Biochemist: The target is a Streptomyces nuclear transport factor 2 family protein: MNIQEIAETWVDAYNRQDTERYHALYSDNPEVIADRFGIRIRGKQANRELISTYLAVLPDGRMTVKSLIPGDHLVAMEVDFVGTVAPGFGKLPGLPDPGQRFSAELCVVLEFHDGLICRERDYSDLPH
The starting nanobody, numbered sequentially like the target: QVKLEESGGGSVQAGGSLRLSCAASGHIPGIVSWGWFRQVPGKEREGVARIDALGIMIWYADSVRDRFTISQDNAKNTVYLQMNSLKLEDTAIYYCTLLLQEPGGRAKFYDVWGQGTQVTVSS

Predicted structure:
Amino acid sequence: MNIQEIAETWVDAYNRQDTERYHALYSDNPEVIADRFGIRIRGKQANRELISTYLAVLPDGRMTVKSLIPGDHLVAMEVDFVGTVAPGFGKLPGLPDPGQRFSAELCVVLEFHDGLICRERDYSDLPH
Amino acid sequence: QVKLEESGGGSVQAGGSLRLSCAASGHIPGIVSWGWFRQVPGKEREGVARIDALGIMIWYADSVRDRFTISQDNAKNTVYLQMNSLKLEDTAIYYCTLLLQEPGGRAKFYDVWGQGTQVTVSS
């Protein structure tokens, strides 16, 4: 698969909540940065824990790709994200109360090395 | 199944400190988050604190913010609650909870609860 097809697979795996397929797209020591939440992690196990947290907080979370901009070693995507905040976490910073709908516009940049995601940068326009 | 055991409860004078621990045992699948709840008899159970597996999403109830600190040691499958500057209104049964992801990596989650530990604050 080329990197555009891998980025599309990344979205599909998230939307299907197929975490094994999702993680198979990453290198052995990926970096994931979501600066709005102060998230900067490294390693496949840390990334497994991060995606599990996202899916637990927003179990019906769904990404819709609005545009996809391929480069030589990266893919940038504009993504609409929607979901419903699950109970059990209480009030989380940057999210509405449990049971309420959440939506955001995201820019996701996936960087590739040897056909695997080595770095992910997530930018968001989260409501306050 | 996964079992939780709280410890560290007891009696303390107002202004004092206690540290609660909660250890998980059994076959533990993917840990998502740890939480602490408390219940005064005759009242509804209320959330106190929660921490995700990475330690980056941390929540506290307003009544305990700046006095309580949740932390974890996932290598030991243990969560802690450091309770400082204790007040009479902190008297309750404290429960730990563990949110787990079912094996297979699908978005199926479930809670496990401890049996509770009594904290009593006196003047």

Structural biologist: All structures and binding outcomes here are computed, and none is measured.

Biochemist: The first candidate mutates the nanobody's Val32 to Pro, Ser33 to Thr and Asp52 to Trp. Beneficial, detrimental or neutral?

Structural biologist: Detrimental, by prediction, so the starting design remains our template. Val32 in CDR1 rests on target Ser52 and Thr53, while Asp52 in CDR2 grazes target Thr53. The mutant has no reliable pose; proline may distort its loop, or tryptophan may not fit.

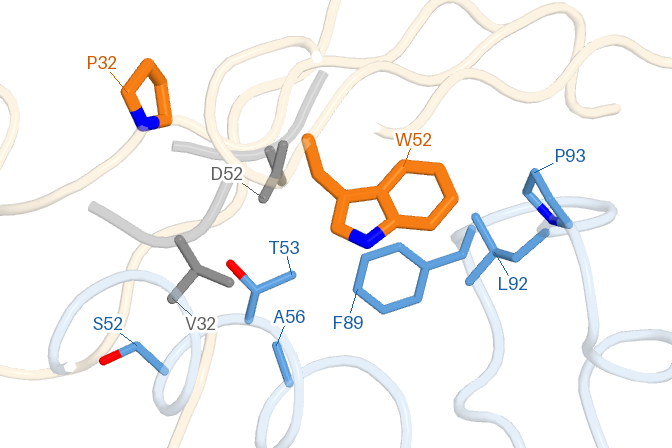
Asp52 to Trp and Val32 to Pro near target Ser52 and Thr53, with old side chains gray, new ones orange and target residues blue. Dashes in these pictures mark polar contacts in a single prediction; the discussion ignores those that don't recur across predictions.

Biochemist: How would you categorise Ser33 to Asn, Met57 to Asp and Gln101 to Asp?

Structural biologist: Affinity-reducing in the model, with no dependable pose. Met57 in CDR2 lies against target Thr53 and Tyr54, where burying a charge is probably costly. Gln101 in CDR3 hydrogen-bonds to target Ser52, which aspartate may not reach.

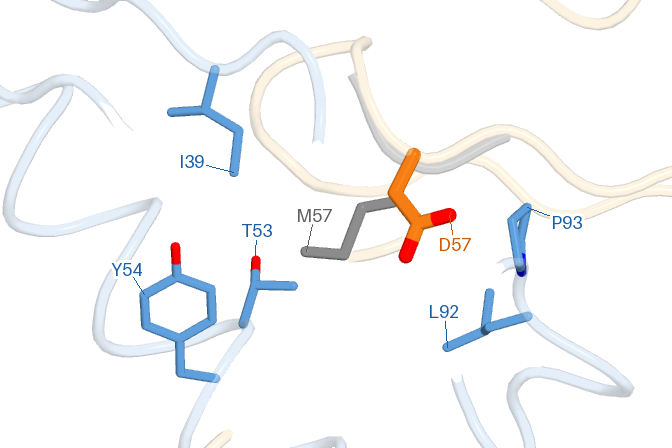
Met57 to Asp, overlaid on the earlier pose, near target Thr53 and Tyr54.

Biochemist: Should I worry about Ser33 to Gly with Gly105 to Thr?

Structural biologist: Yes, binding is predicted to worsen, and the placement becomes uncertain. Ser33 only brushes target Phe89, but Gly105's backbone hydrogen-bonds to target Thr19. Branched threonine might disfavor that CDR3 conformation.

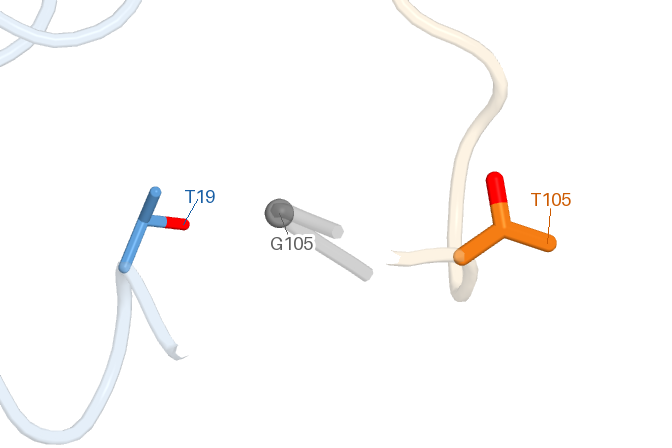
Gly105 to Thr, overlaid on the earlier pose, near target Thr19.

Biochemist: Ser33 to Phe and Met57 to Phe: keep or toss?

Structural biologist: Keep; predicted binding improves greatly, and this becomes the template. Where serine hardly made contact, Phe33 nestles against target Thr53, Val57 and Phe89. Phe57 retains target Thr53 and trades Tyr54 for Phe37. Both rings plausibly bury nonpolar surface, though their contributions can't be separated.

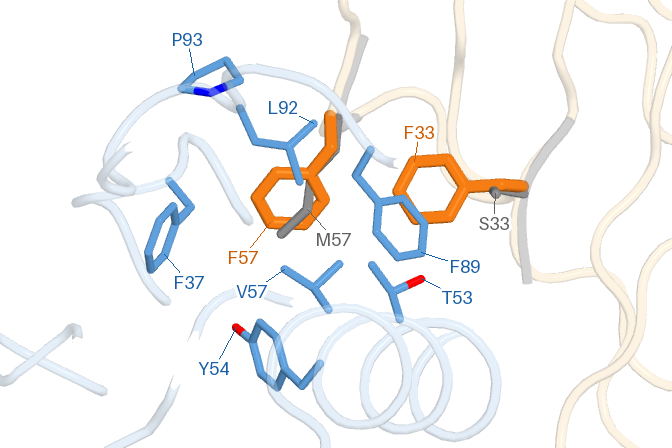
Met57 to Phe and Ser33 to Phe among target Phe37, Thr53, Val57 and Phe89.

Biochemist: Do Val32 to Phe, Asp52 to Leu and Gly105 to Arg improve or worsen binding?

Structural biologist: They worsen it sharply in the prediction, leaving no trustworthy pose. The original residues sit by target Ser52, Thr53 and Thr19 respectively. All the replacements are larger, so crowding is possible.

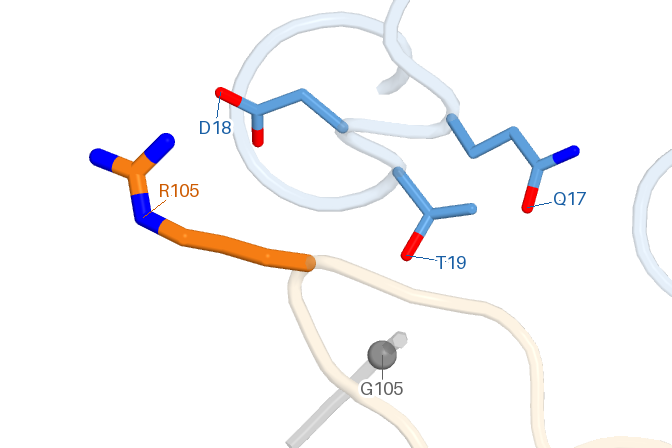
Gly105 to Arg, overlaid on the earlier pose, near target Gln17, Asp18 and Thr19.

Biochemist: What label fits Leu54 to Phe, Ala107 to Ser and Phe109 to Trp?

Structural biologist: Strongly detrimental, as modelled. Leu54 in CDR2 lies along a target helix at Ala46, Glu49 and Leu50. In CDR3, Ala107 meets target Leu55, and Phe109 covers Leu55 and Ala56. Bigger rings may disturb that fit, but the new pose is too uncertain to tell.

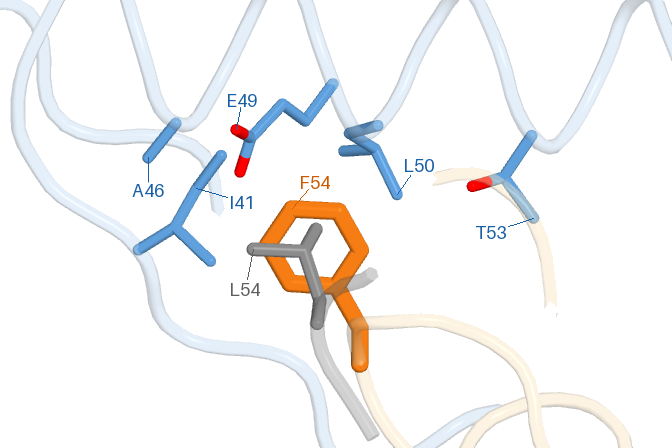
Leu54 to Phe near target Ile41, Ala46, Glu49 and Leu50.

Biochemist: Which category for Ile56 to Ala, Leu99 to Trp and Phe109 to Leu?

Structural biologist: Heavily affinity-reducing, by prediction, without a convincing pose. Ile56 touches target Ile39 on a strand, and Leu99 touches target Phe89 in a loop. Shrinking positions 56 and 109 could sacrifice hydrophobic contact, while tryptophan could overfill position 99.

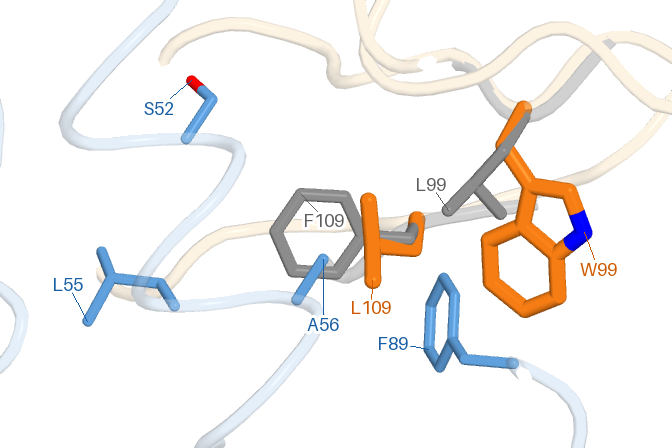
Leu99 to Trp and Phe109 to Leu, overlaid on the earlier pose, near target Leu55, Ala56 and Phe89.

Biochemist: Are Val32 to Leu, Ile56 to Thr and Phe109 to Asp cause for concern?

Structural biologist: Yes, binding is expected to be far worse, and no clear pose emerges. Threonine and aspartate bring polar groups to the positions facing target Ile39, Leu55 and Ala56, which offer them no side-chain hydrogen bonds.

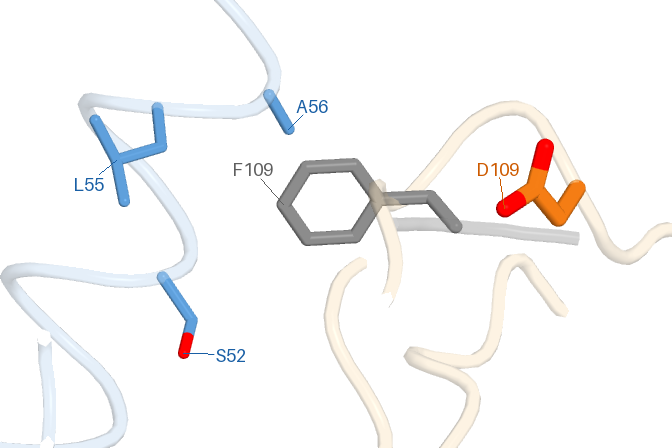
Phe109 to Asp near target Ser52, Leu55 and Ala56.

Biochemist: Keep or toss Val32 to Ser with Phe109 to Tyr?

Structural biologist: Toss; modelled binding falls steeply and the placement is unreliable. Each adds a hydroxyl, where valine met target Ser52 and phenylalanine met target Leu55 and Ala56. With the earlier substitutions, this suggests that shape matters alongside hydrophobicity, although neither position is changed alone.

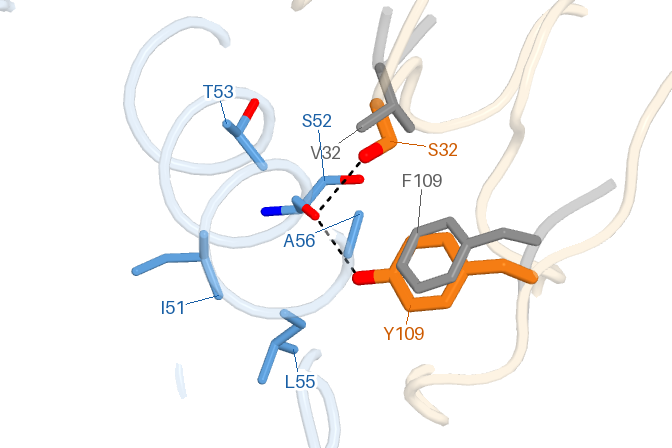
Phe109 to Tyr and Val32 to Ser near target Ser52, Leu55 and Ala56.

Biochemist: Does Ile31 to Arg help or hurt?

Structural biologist: It helps, in the prediction, and joins the template. Ile31 in CDR1 has no lasting contact, whereas arginine forms a salt bridge with target Glu49. As the only mutation, it earns the credit, probably through its reach and positive charge.

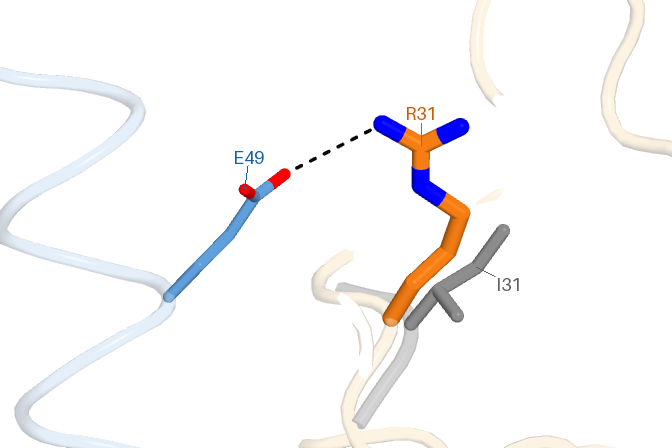
Ile31 to Arg beside target Glu49.

Biochemist: Your label for Phe57 to Met, Ile58 to Thr and Gln101 to Leu?

Structural biologist: Detrimental, as computed. In this template, Phe57 contacts target Phe37, Thr53, Val57, Leu92 and Leu95; methionine keeps only Thr53. Leucine cannot make Gln101's hydrogen bond to target Ser52, and Asp52 loses its packing against target Thr53. Position 58 skims target Pro93 either way, so probably matters less.

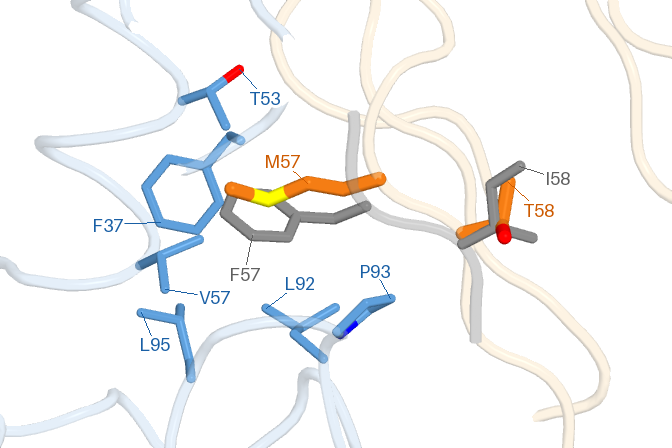
Phe57 to Met and Ile58 to Thr near target Phe37, Thr53, Leu92 and Pro93.

Biochemist: And the category for Arg31 to Gly, Phe57 to Tyr and Ile58 to Val?

Structural biologist: Affinity-reducing, by prediction. Glycine gives up the salt bridge to target Glu49. Tyrosine keeps target Thr53, Leu92 and Leu95 but loses Phe37 and Val57, perhaps because its hydroxyl suits that nonpolar patch poorly. Val58 still skims target Pro93, and Arg106 loses a hydrogen bond to target Arg16's backbone.

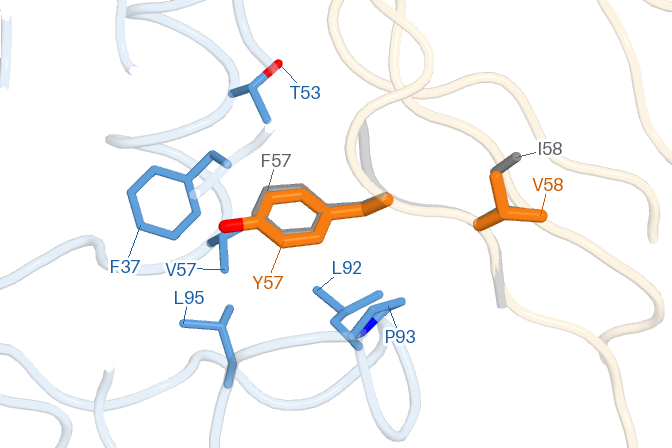
Phe57 to Tyr and Ile58 to Val near target Phe37, Val57, Leu92 and Pro93.

Biochemist: Should Asp52 to Glu, Gly104 to Asp and Ala107 to Leu worry me?

Structural biologist: Yes, predicted binding is much worse, with no credible pose. In the template, Asp52 rests on target Thr53, Gly104 grazes target Thr19, and Ala107 hydrogen-bonds to target Gln17, backbone to backbone. Larger side chains may prevent such close approaches.

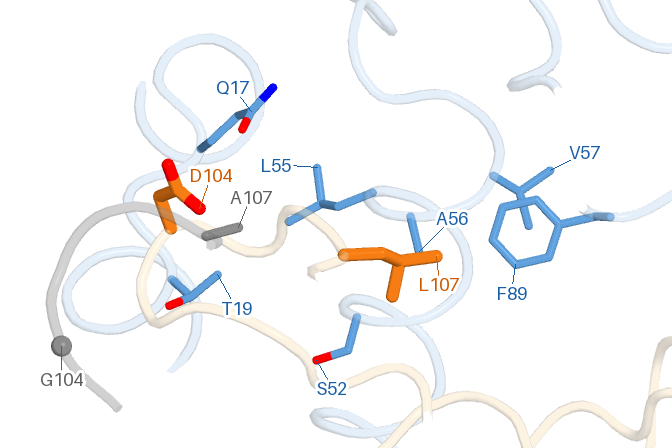
Ala107 to Leu and Gly104 to Asp, overlaid on the earlier pose, near target Gln17, Thr19 and Leu55.

Biochemist: Pro29 to Gly: keep or toss?

Structural biologist: Toss; computed binding drops sharply and the pose becomes uncertain. Pro29 has no persistent target contact, so contacts don't explain this. Its rigid ring may hold CDR1 in a shape that flexible glycine cannot maintain.

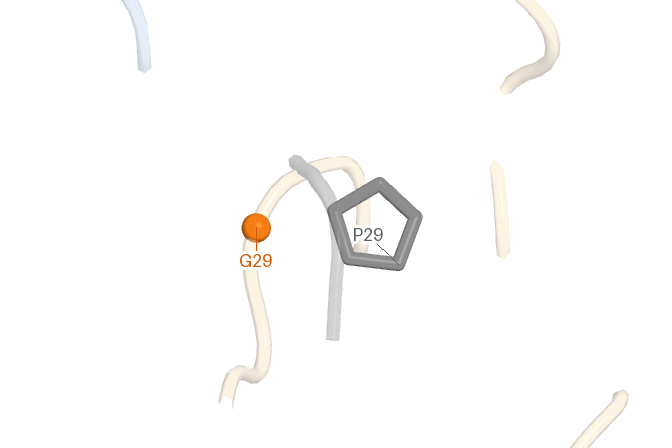
Pro29 to Gly, with no target residue close enough to draw.

Biochemist: Does Asp52 to Glu with Leu54 to Phe improve or worsen binding?

Structural biologist: It worsens it greatly in the model. Yet Glu52 adds a hydrogen bond to target Thr53, and Phe54 adds target Ile41 to leucine's contacts. Elsewhere, Gln101 gains packing on target Ser52, while Ala53 loses target Glu49 and Ala107 loses its backbone bond to target Gln17. The extra bulk may shift the nanobody, though the contacts hardly explain so large a drop.

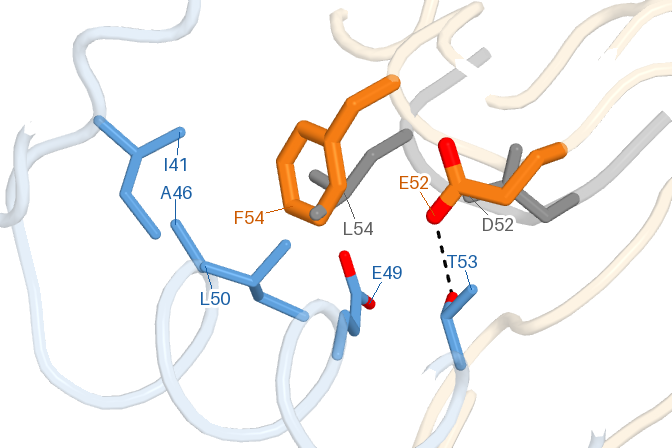
Leu54 to Phe and Asp52 to Glu near target Ile41, Glu49, Leu50 and Thr53.

Biochemist: Beneficial, detrimental or neutral: Gly30 to Asn, Ile56 to Leu and Glu102 to Arg?

Structural biologist: Beneficial, by prediction, and all three enter the template. Unlike glycine, Asn30 engages the target, hydrogen-bonding to Gln45 and leaning on Arg48. Leu56 retains target Ile39, although both it and Phe57 lose target Phe37. Position 102 has no stable contact before or after. Asn30 is a plausible source of the gain, but is never tried alone.

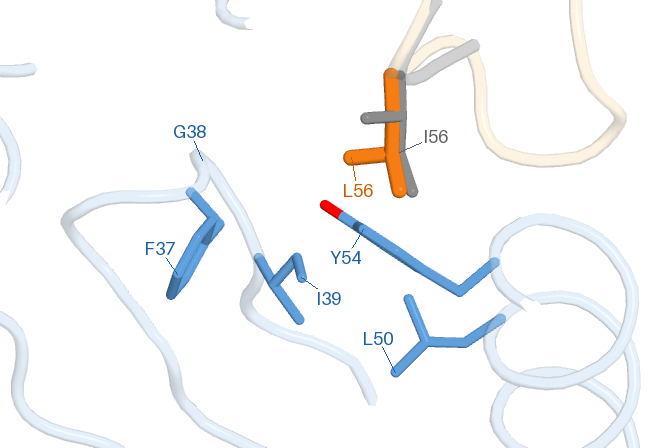
Ile56 to Leu near target Phe37, Ile39 and Leu50.

Biochemist: How would you classify Gly104 to Met?

Structural biologist: Affinity-reducing, as modelled, so the template stands. Glycine only brushes target Thr19 and Glu20; methionine presses against Glu20, and Phe33 picks up target Thr53. The added contacts don't explain the loss, but CDR3 may need glycine's backbone freedom here.

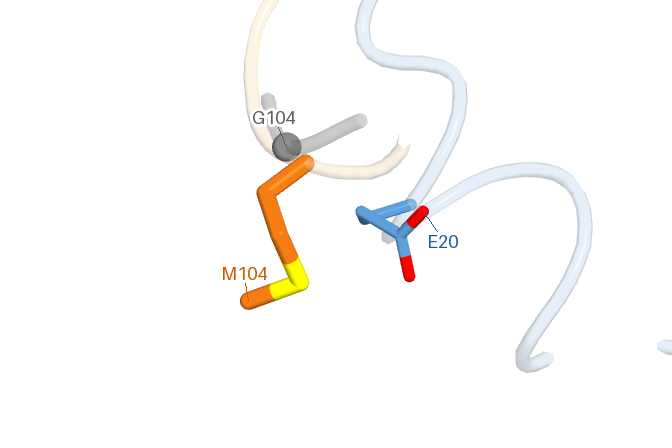
Gly104 to Met beside target Glu20.

Biochemist: Which design comes out best overall?

Structural biologist: The one carrying Asn30, Arg31, Phe33, Leu56, Phe57 and Arg102. It has a confidently modelled interface and is predicted to bind far better than the start: QVKLEESGGGSVQAGGSLRLSCAASGHIPNRVFWGWFRQVPGKEREGVARIDALGLFIWYADSVRDRFTISQDNAKNTVYLQMNSLKLEDTAIYYCTLLLQRPGGRAKFYDVWGQGTQVTVSS

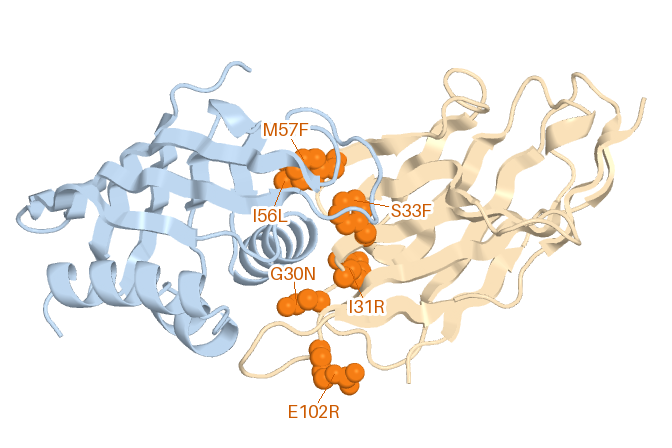
The final complex, with the target pale blue, the nanobody pale orange and side chains that differ from the start as orange spheres.

Biochemist: So what does this target want from a binder?

Structural biologist: The predictions favor a hydrophobic center, with Phe33 against target Val57 and Phe89, and Phe57 against target Thr53, Tyr54, Leu92 and Leu95. Around it, they favor nonpolar side chains of the present sizes: Val32, Leu54, Leu56, Leu99 and Phe109, facing target Ser52, Leu50, Ile39, Phe89 and Leu55 respectively. The unmutated Arg50 and Trp59 hold the target loop from Gly88 to Lys91.

Favored polar partners are Arg31 for target Glu49, probably Asn30 for target Gln45, and Gln101 for target Thr19 and Ser52. The predictions argue against added polarity on hydrophobic patches, extra bulk at nanobody positions 52 and 54, and replacing Pro29 or Gly104. Only those last two warnings rest on single mutations; the others are inferred from combinations.